The target is ApcA4, from an unclassified Acaryochloris.

Target sequence: MLTQLARLSIESDGRYASDSELDFIENYCETIETRINTYAKVRDAAEEIIARMELEKKKADPTLFQLAGKDVTERCQSDLHRGLRYAATAVLFSDLDYLRENPLLWYRTIVHSFGFDRDIDATYAIFPTVVKDYLNDEEMTLMSSVFQVYRSVLR

Starting binder: QEEEEEEEAKEYEDELLKLFKKALKQFLEQLKKNPNSKLTAKLLKKFLKMIKDVMEAVEKFPEEFFDEN

Predicted complex (target, then binder):
């Protein structure tokens, strides 16, 4: 959203923006209450969501919490909190560039360097199955699109 | 004590987002009602700055909520 807004603010100088050029602003304003509710519900339920994520990830593959024979559960929980926070923030502002600039480029380098691709795939496949219990269908649709970006970019 | 500070931070953030929602609705109404083309780019730049300011405020939401230790 921010890139589109900056571009339009330059291109519309000396003229009206057309209705079609303003559509993304209208769509954002129409969805803002849903986005705020989604963000706040995820924020308020974050500790419970992360605890359930740990249980589901251990059930699917116990080795996801081991690195070179060491238990790294606390680091994994910290990474889950960070990922969930970034996803909720991206929903709030309708801005996937927030994900790309802050977590995804750095995290993709780490994933490829250390072979964390299994962990990322498991994490963002499971997040929707847990998060859906805290959101209505419309709110979950917004979160699902962000989780899919994580899976697509970081694999 | 820690829970009380976290709850106060969440309440502050809720008030911020309530004000943000109000500002967005007013901005859209102003943008649609203004027939003056010279004001369109200026209003869009003000809107961009408002969103960036709110994003910065949300990003500074206490890290204790997302425990980084």
């Amino acid at each position: 959203m921010l890139t589109q807004l900056a571009r339009l603010s330059i291109e519309s100088d000396g003229r009206y923006a057309s209705d079609s050029e303003l559509d993304f602003i209208e769509n954002y304003c129409e969805t803002i209450e849903t986005r705020i509710n989604t963000y706040a519900k995820v924020r308020d339920a974050a500790e419970e969501i992360i605890a359930r994520m740990e249980l589901e990830k251990k059930k699917a593959d116990p080795t996801l919490f081991q690195l070179a024979g060491k238990d790294v559960t606390e680091r994994c929980q910290s990474d889950l909190h960070r990922g969930l926070r970034y996803a909720a923030t991206a929903v709030l502002f309708s801005d996937l560039d927030y994900l790309r600039e802050n977590p995804l480029l750095w995290y993709r380098t780490i994933v490829h360097s250390f072979g964390f691709d299994r962990d990322i795939d498991a994490t963002y496949a499971i997040f929707p199955t847990v998060v859906k219990d805290y959101l209505n269908d419309e709110e979950m649709t917004l979160m699902s699109s962000v989780f899919q970006v994580y899976r697509s970019v970081l694999r | 004590q820690e829970e009380e500070e976290e709850e106060e931070a969440k309440e502050y953030e809720d008030e911020l987002l309530k004000l943000f929602k109000k500002a967005l609705k007013q901005f859209l109404e102003q943008l649609k009602k203004n027939p003056n083309s010279k004001l369109t780019a200026k209003l869009l730049k003000k809107f961009l700055k408002m969103i960036k300011d709110v994003m910065e405020a949300v990003e500074k939401f206490p890290e204790e909520f997302f425990d980084e230790n």

Every structure and binding outcome here is a computational prediction, not a measurement.

## Variant 1: positions 45 and 48

We begin in the binder's second helix, changing Lys45 to Asn and Leu48 to Ala. Predicted affinity is about the same, so the starting design remains the running best. Asn45 hydrogen bonds to the target's Ser9, which the lysine simply rested against. Ala48 keeps the target's Leu5 but no longer reaches Leu2 or Ala6.

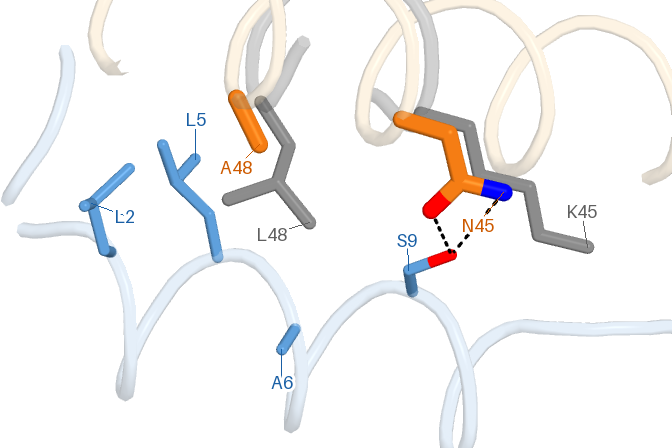
Lys45 to Asn and Leu48 to Ala, with old side chains gray, new ones orange, and target Leu2, Leu5, Ala6 and Ser9 blue. Each close-up shows one of several predicted models, with close polar atoms joined by dashes; the description keeps to bonds found in a majority of the models.

## Variant 2: positions 48 and 61

Now pair Leu48 to Ala with Phe61 to Asp, farther along that helix. The variant matches the running best in silico and is set aside. Alanine again touches only the target's Leu5, and Asp61 gives up the ring's contact with target Arg43. Neither large side chain seems essential.

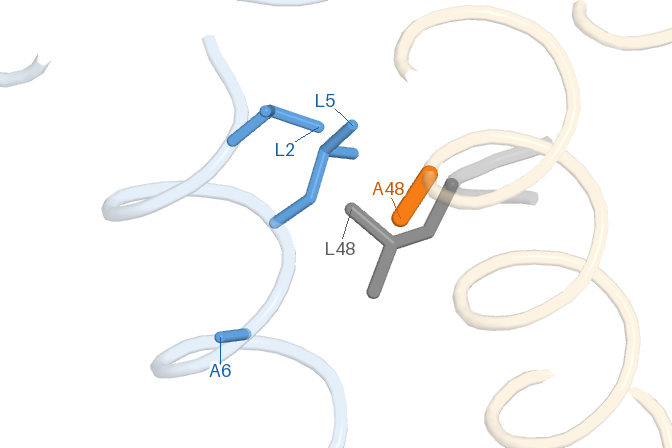
Leu48 to Ala beside target Leu2, Leu5 and Ala6.

## Variant 3: positions 41 and 48

Staying in the second helix, we take Ala41 to Asn and Leu48 to Ile. This is predicted to bind about as well, and neither mutation is kept. Asn41 meets the target's Asp13, as alanine did. Ile48 holds target Leu5 but loses Ala6 and Leu2, while the binder's Lys52 picks up Leu2, perhaps compensating.

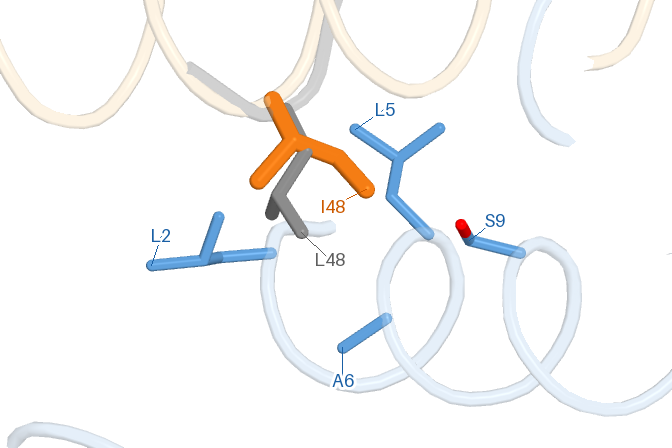
Leu48 to Ile with target Leu2, Leu5, Ala6 and Ser9.

## Variant 4: positions 13 and 37

Next come Glu13 to Asp in the first helix and Ser37 to Leu in the connecting loop. The result is expected to be a weaker binder, so we drop it. Aspartate, a carbon shorter, keeps the salt bridge to the target's Arg43 but loses the hydrogen bond and packing with Tyr39. Leu37 lets go of target Gly14 and Arg15, where the small serine sat. Either loss could be responsible.

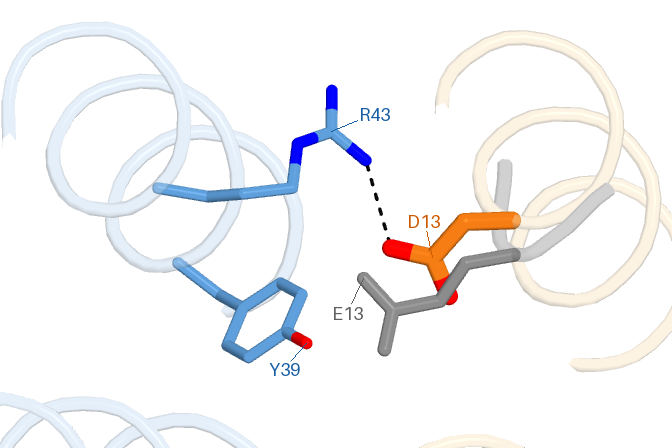
Glu13 to Asp facing target Tyr39 and Arg43.

## Variant 5: positions 20 and 41

What about Phe20 to Asn in the first helix, with Ala41 to Arg in the second? Predicted affinity is far lower, and the starting design stays. Phe20 lay against a hydrophobic patch formed by the target's Tyr28, Ile32 and Phe93, where small, polar asparagine finds no lasting contact. Position 41 switches from target Asp13 to Tyr16, and the whole binder shifts. Uncovering the patch is a plausible cause, though the bulky arginine may contribute.

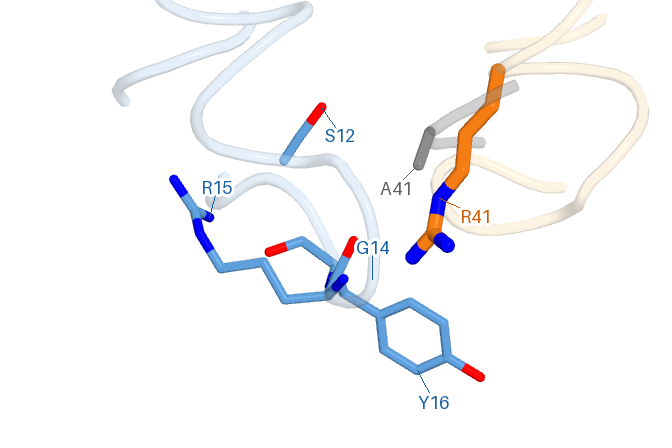
Ala41 to Arg near target Ser12, Gly14, Arg15 and Tyr16, with the old binder overlaid on the new pose.

## Variant 6: positions 20 and 35

Here we change Phe20 to Tyr and, in the loop, Pro35 to Arg. This variant outperforms the starting design in silico and becomes the running best, carrying both mutations forward. Tyrosine preserves the ring's contacts with the target's Tyr28, Ile32 and Phe93, and adds a hydrogen bond to Tyr28. Arg35 only grazes target Tyr16, where proline had packing and a backbone hydrogen bond. The added hydroxyl is a tempting explanation, but we cannot separate the two mutations.

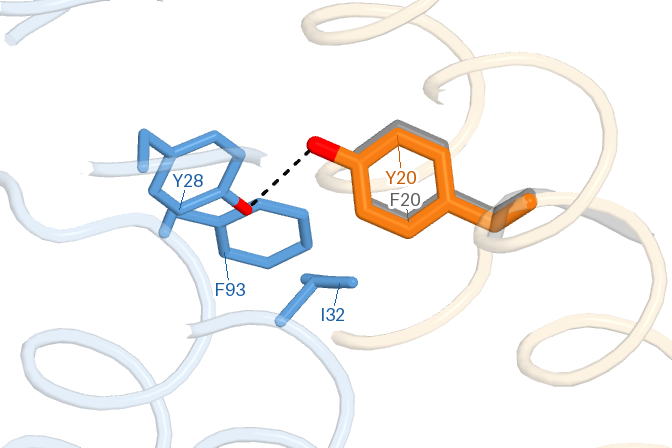
Phe20 to Tyr among target Tyr28, Ile32 and Phe93.

## Variant 7: positions 37 and 48

On that background, we try Ser37 to Lys and Leu48 to Gln. Predicted affinity hardly moves, and the running best stands. Lys37 lies along the target's Arg15 and Tyr16, giving up Gly14 and serine's hydrogen bond to the Arg15 backbone. Gln48 retains target Leu5 and Ala6, though not Leu2, suggesting that this position accepts a polar residue too.

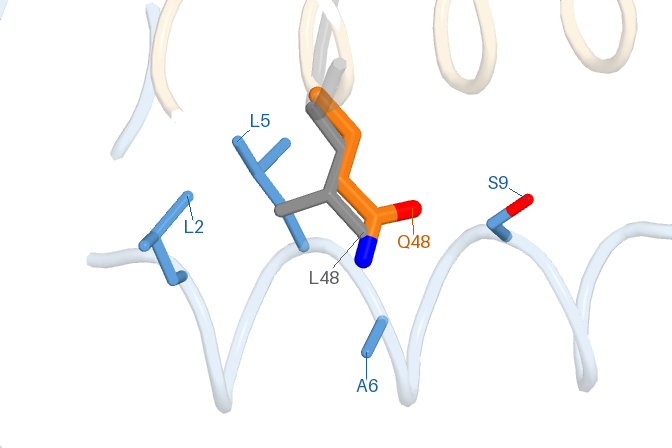
Leu48 to Gln alongside target Leu2, Leu5, Ala6 and Ser9.

## Variant 8: positions 21 and 55

Take one mutation in each helix, Lys21 to Met and Met55 to Ile. We get a comparable binder in silico and keep neither. Met21 extends the lysine's contact with the target's Ile32 to Glu33 and Ile36. Ile55 covers the same target residues as methionine: Leu2, Phe93 and Tyr98. Notice that broader contact at one position need not raise predicted affinity.

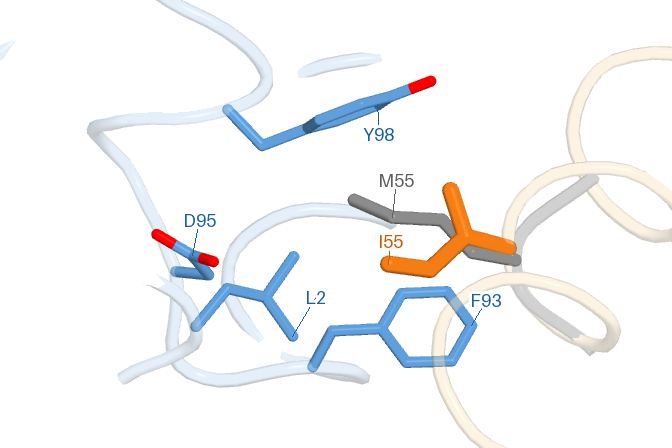
Met55 to Ile with target Leu2, Phe93, Asp95 and Tyr98.

## Variant 9: positions 48 and 51

Leu48 to Val and Ile51 to Val shorten neighbors on the second helix. The pair is expected to bind much like the running best, which stays. Val48 loses the target's Leu2 but keeps Leu5 and Ala6, while Val51 holds Leu2 and adds Met1. Smaller hydrophobic residues apparently suffice against this end of the target.

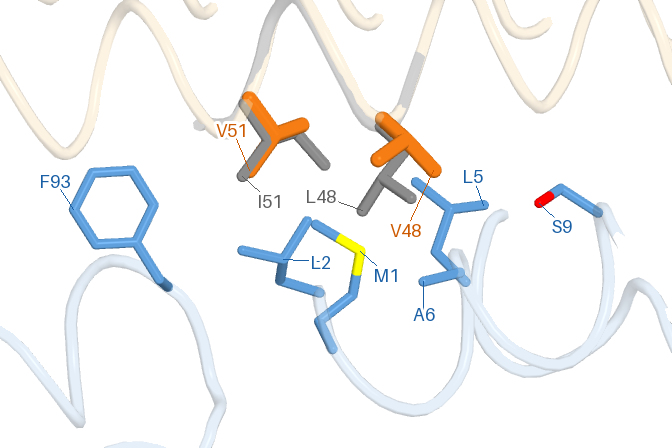
Leu48 to Val and Ile51 to Val with target Met1, Leu2, Leu5, Ala6, Ser9 and Phe93.

## Variant 10: positions 13 and 37

Now we change Glu13 to Ile and Ser37 to Thr. Predicted binding is essentially unchanged, and neither is adopted. Ile13 cannot make glutamate's hydrogen bond to the target's Tyr39 or its salt bridge to Arg43. Thr37 merely brushes target Arg15 and Tyr16, losing serine's closer hold. The contacts don't explain the tie, and they warn us against blaming variant 4 on the lost Tyr39 bond alone.

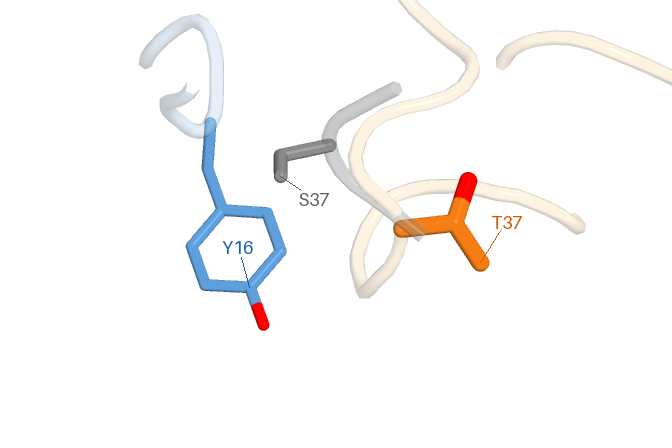
Ser37 to Thr near target Tyr16, with the old binder superimposed on the new pose.

## Variant 11: positions 24 and 55

Leu24 to Ser and Met55 to Lys put a polar residue into each helix. The variant performs on a par with the running best in silico and is not retained. Ser24 keeps the target's Ile32 but leaves Tyr28 and Cys29. Lys55 stays against target Phe93, exchanging Leu2 and Tyr98 for a salt bridge to Asp95. Meanwhile, the binder's Tyr20 gains a hydrogen bond to target Arg35. New polar contacts may offset the lost packing.

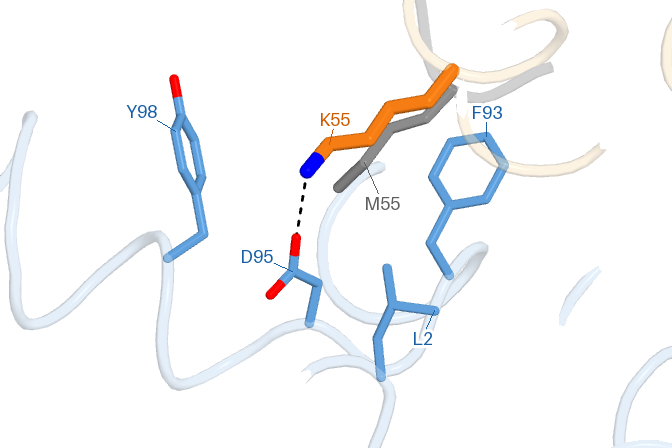
Met55 to Lys beside target Leu2, Phe93, Asp95 and Tyr98.

## Variant 12: positions 13 and 20

In the first helix, we try Glu13 to Arg and Tyr20 to Ile. This is predicted to bind far worse and is discarded. The binder cannot be placed reliably, so we can reason only from the old contacts. Arginine puts positive charge where glutamate paired with the target's Arg43, and isoleucine removes the ring that met target Tyr28, Ile32 and Phe93. Repulsion, poorer packing or both could be at work.

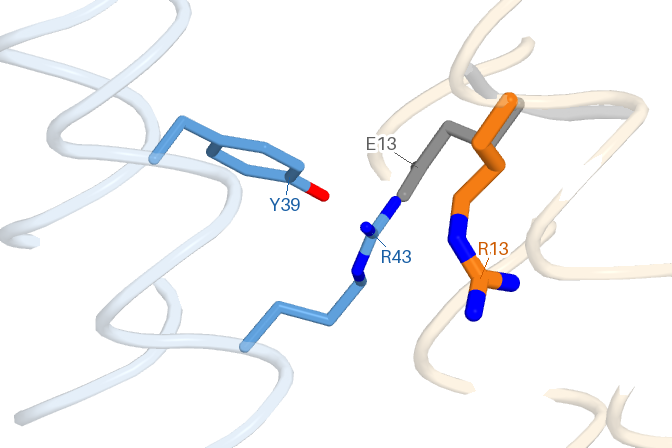
Glu13 to Arg shown with target Tyr39 and Arg43.

## Variant 13: positions 10 and 24

In the same helix come Lys10 to Arg and Leu24 to Thr. Predicted affinity is higher, and both mutations join the running best. Like lysine, Arg10 forms a salt bridge with the target's Asp44 and rests against Arg43, despite their like charges. Thr24 keeps target Cys29 and Ile32 but releases Tyr28.

The binder's Tyr20 also trades its packing against target Tyr28 for Ile36, and gains hydrogen bonds to target Arg35 and the Leu92 backbone. A smaller neighbor may let the ring resettle. But variant 11 shows a similar adjustment without a predicted gain, so this is at best a partial explanation.

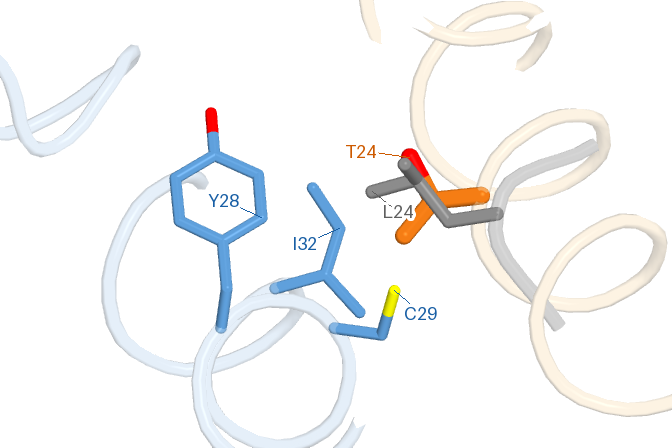
Leu24 to Thr against target Tyr28, Cys29 and Ile32.

## Variant 14: positions 41 and 48

Back in the second helix, we make Ala41 to Lys and Leu48 to Gln. The variant is expected to be neither stronger nor weaker as a binder, so we leave it. Position 41 swaps contact with the target's Asp13 for a hydrogen bond to the Ser12 backbone, and Gln48 keeps target Leu5 but not Ala6. The binder's Tyr20 loses its newly acquired contacts, another reason not to overrate them.

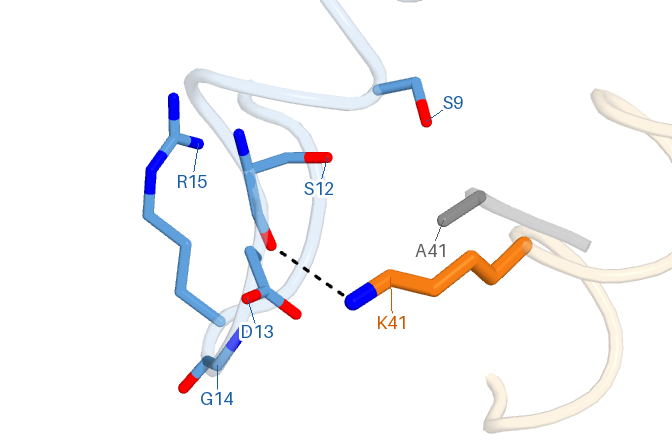
Ala41 to Lys near target Ser9, Ser12, Asp13, Gly14 and Arg15.

## Variant 15: positions 38 and 44

Consider Lys38 to Ile in the loop, with Leu44 to Phe in the second helix. This pair underperforms in silico and is dropped. Lys38 lay against the target's Arg15 and Tyr16, whereas isoleucine scarcely reaches Tyr16. Phe44 keeps leucine's target partners, Leu5, Leu8, Ser9 and Ile25, and adds Ala17 and Leu22. The ring may crowd that site, or the lost loop contacts may outweigh what it adds.

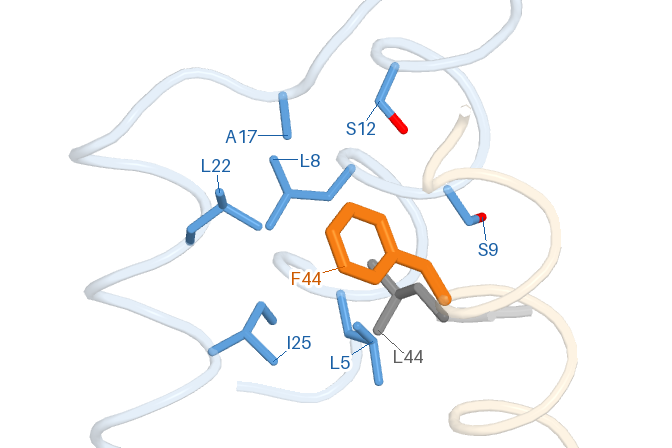
Leu44 to Phe among target Leu5, Leu8, Ser9, Ser12, Ala17, Leu22 and Ile25.

## Variant 16: positions 40 and 67

We turn to Thr40 to Ala, early in the second helix, and Asp67 to Asn, in the tail. Predicted affinity stays level, and the running best is unchanged. Threonine sat against the target's Ala17, while alanine only skims Ala17 and Leu22. Position 67 goes from no stable contact to a glancing one with target Ser78. Both positions look peripheral.

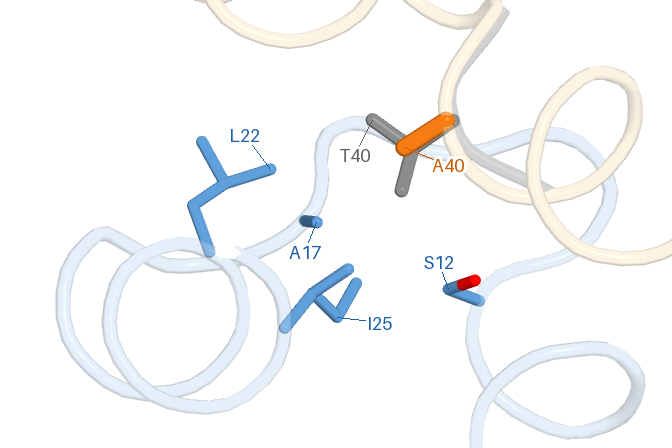
Thr40 to Ala with target Ser12, Ala17, Leu22 and Ile25.

## Variant 17: positions 39 and 68

Next door to those, we change Leu39 to Thr and Glu68 to Lys. The result ties with the running best in silico and is not carried forward. Neither position engages the target consistently, before or after, which probably explains why even a charge reversal makes so little difference.

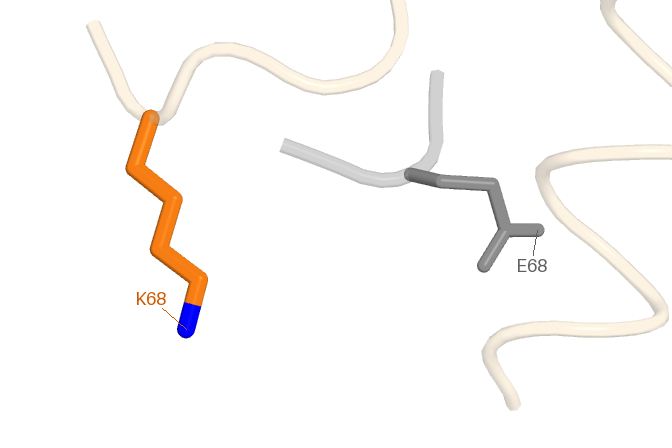
Glu68 to Lys, with the old binder overlaid on the new pose and no target residue near enough to draw.

## Variant 18: positions 45 and 65

Lys45 to Arg and Phe65 to Met both sit in the second helix. Together they are predicted to bind about as well as the running best, which we keep. Arg45 preserves the salt bridge to the target's Asp13 and replaces packing against Ser9 with a hydrogen bond to its backbone. Met65 leans on target Arg43, as phenylalanine did. Each seems to do its predecessor's job.

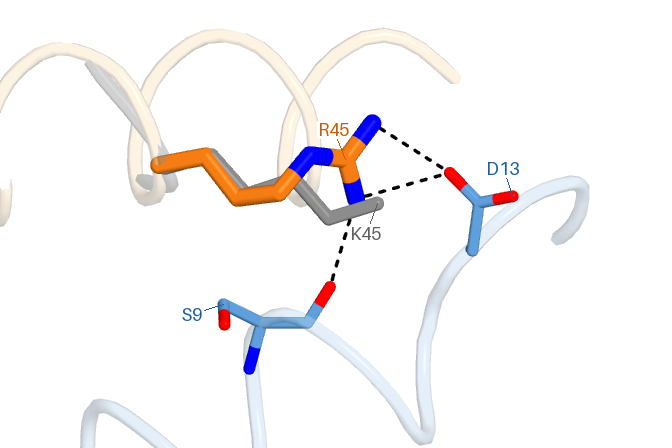
Lys45 to Arg facing target Ser9 and Asp13.

## What ApcA4 asks of a binder

The overall best is variant 13, which is expected to be a stronger binder than the start and has a confidently modelled interface. It carries Lys10 to Arg, Phe20 to Tyr, Leu24 to Thr and Pro35 to Arg.

Final binder: QEEEEEEEAREYEDELLKLYKKATKQFLEQLKKNRNSKLTAKLLKKFLKMIKDVMEAVEKFPEEFFDEN

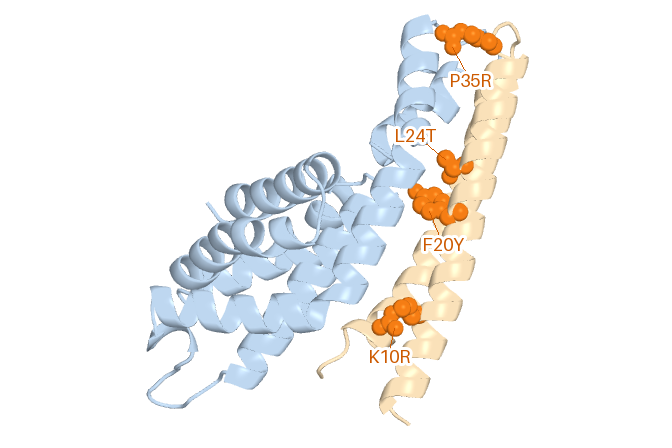
The final complex, with the target pale blue, the binder pale orange, and side chains that differ from the start as orange spheres.

The predictions favor an aromatic residue at binder position 20, where tyrosine covers the target's Ile32, Ile36, Leu92 and Phe93 while offering hydrogen bonds. Around it, the best design has a small Thr24 and the untested hydrophobic residues Leu17, Phe27, Leu28 and Leu31. On the second helix, Leu44 meets the target's Leu5, Leu8 and Ile25.

Positive side chains complement the target's acidic spots. Binder Arg10 pairs with target Asp44, and binder Lys45 with target Asp13. In the final model, the binder's Arg35 also reaches target Asp19, Asp23 and Glu26. Position 48 is permissive, and position 55 and the tail tolerate the changes tried.

Because mutations come in pairs, what to avoid is an inference. Both large predicted losses involve removing the ring at position 20. The predictions also counsel caution with aspartate or arginine at 13, arginine at 41, phenylalanine at 44, and hydrophobic replacements at loop positions 37 and 38. On balance, they favor keeping the aromatic anchor, its hydrophobic surroundings and a polar loop, with complementary charges at the edges.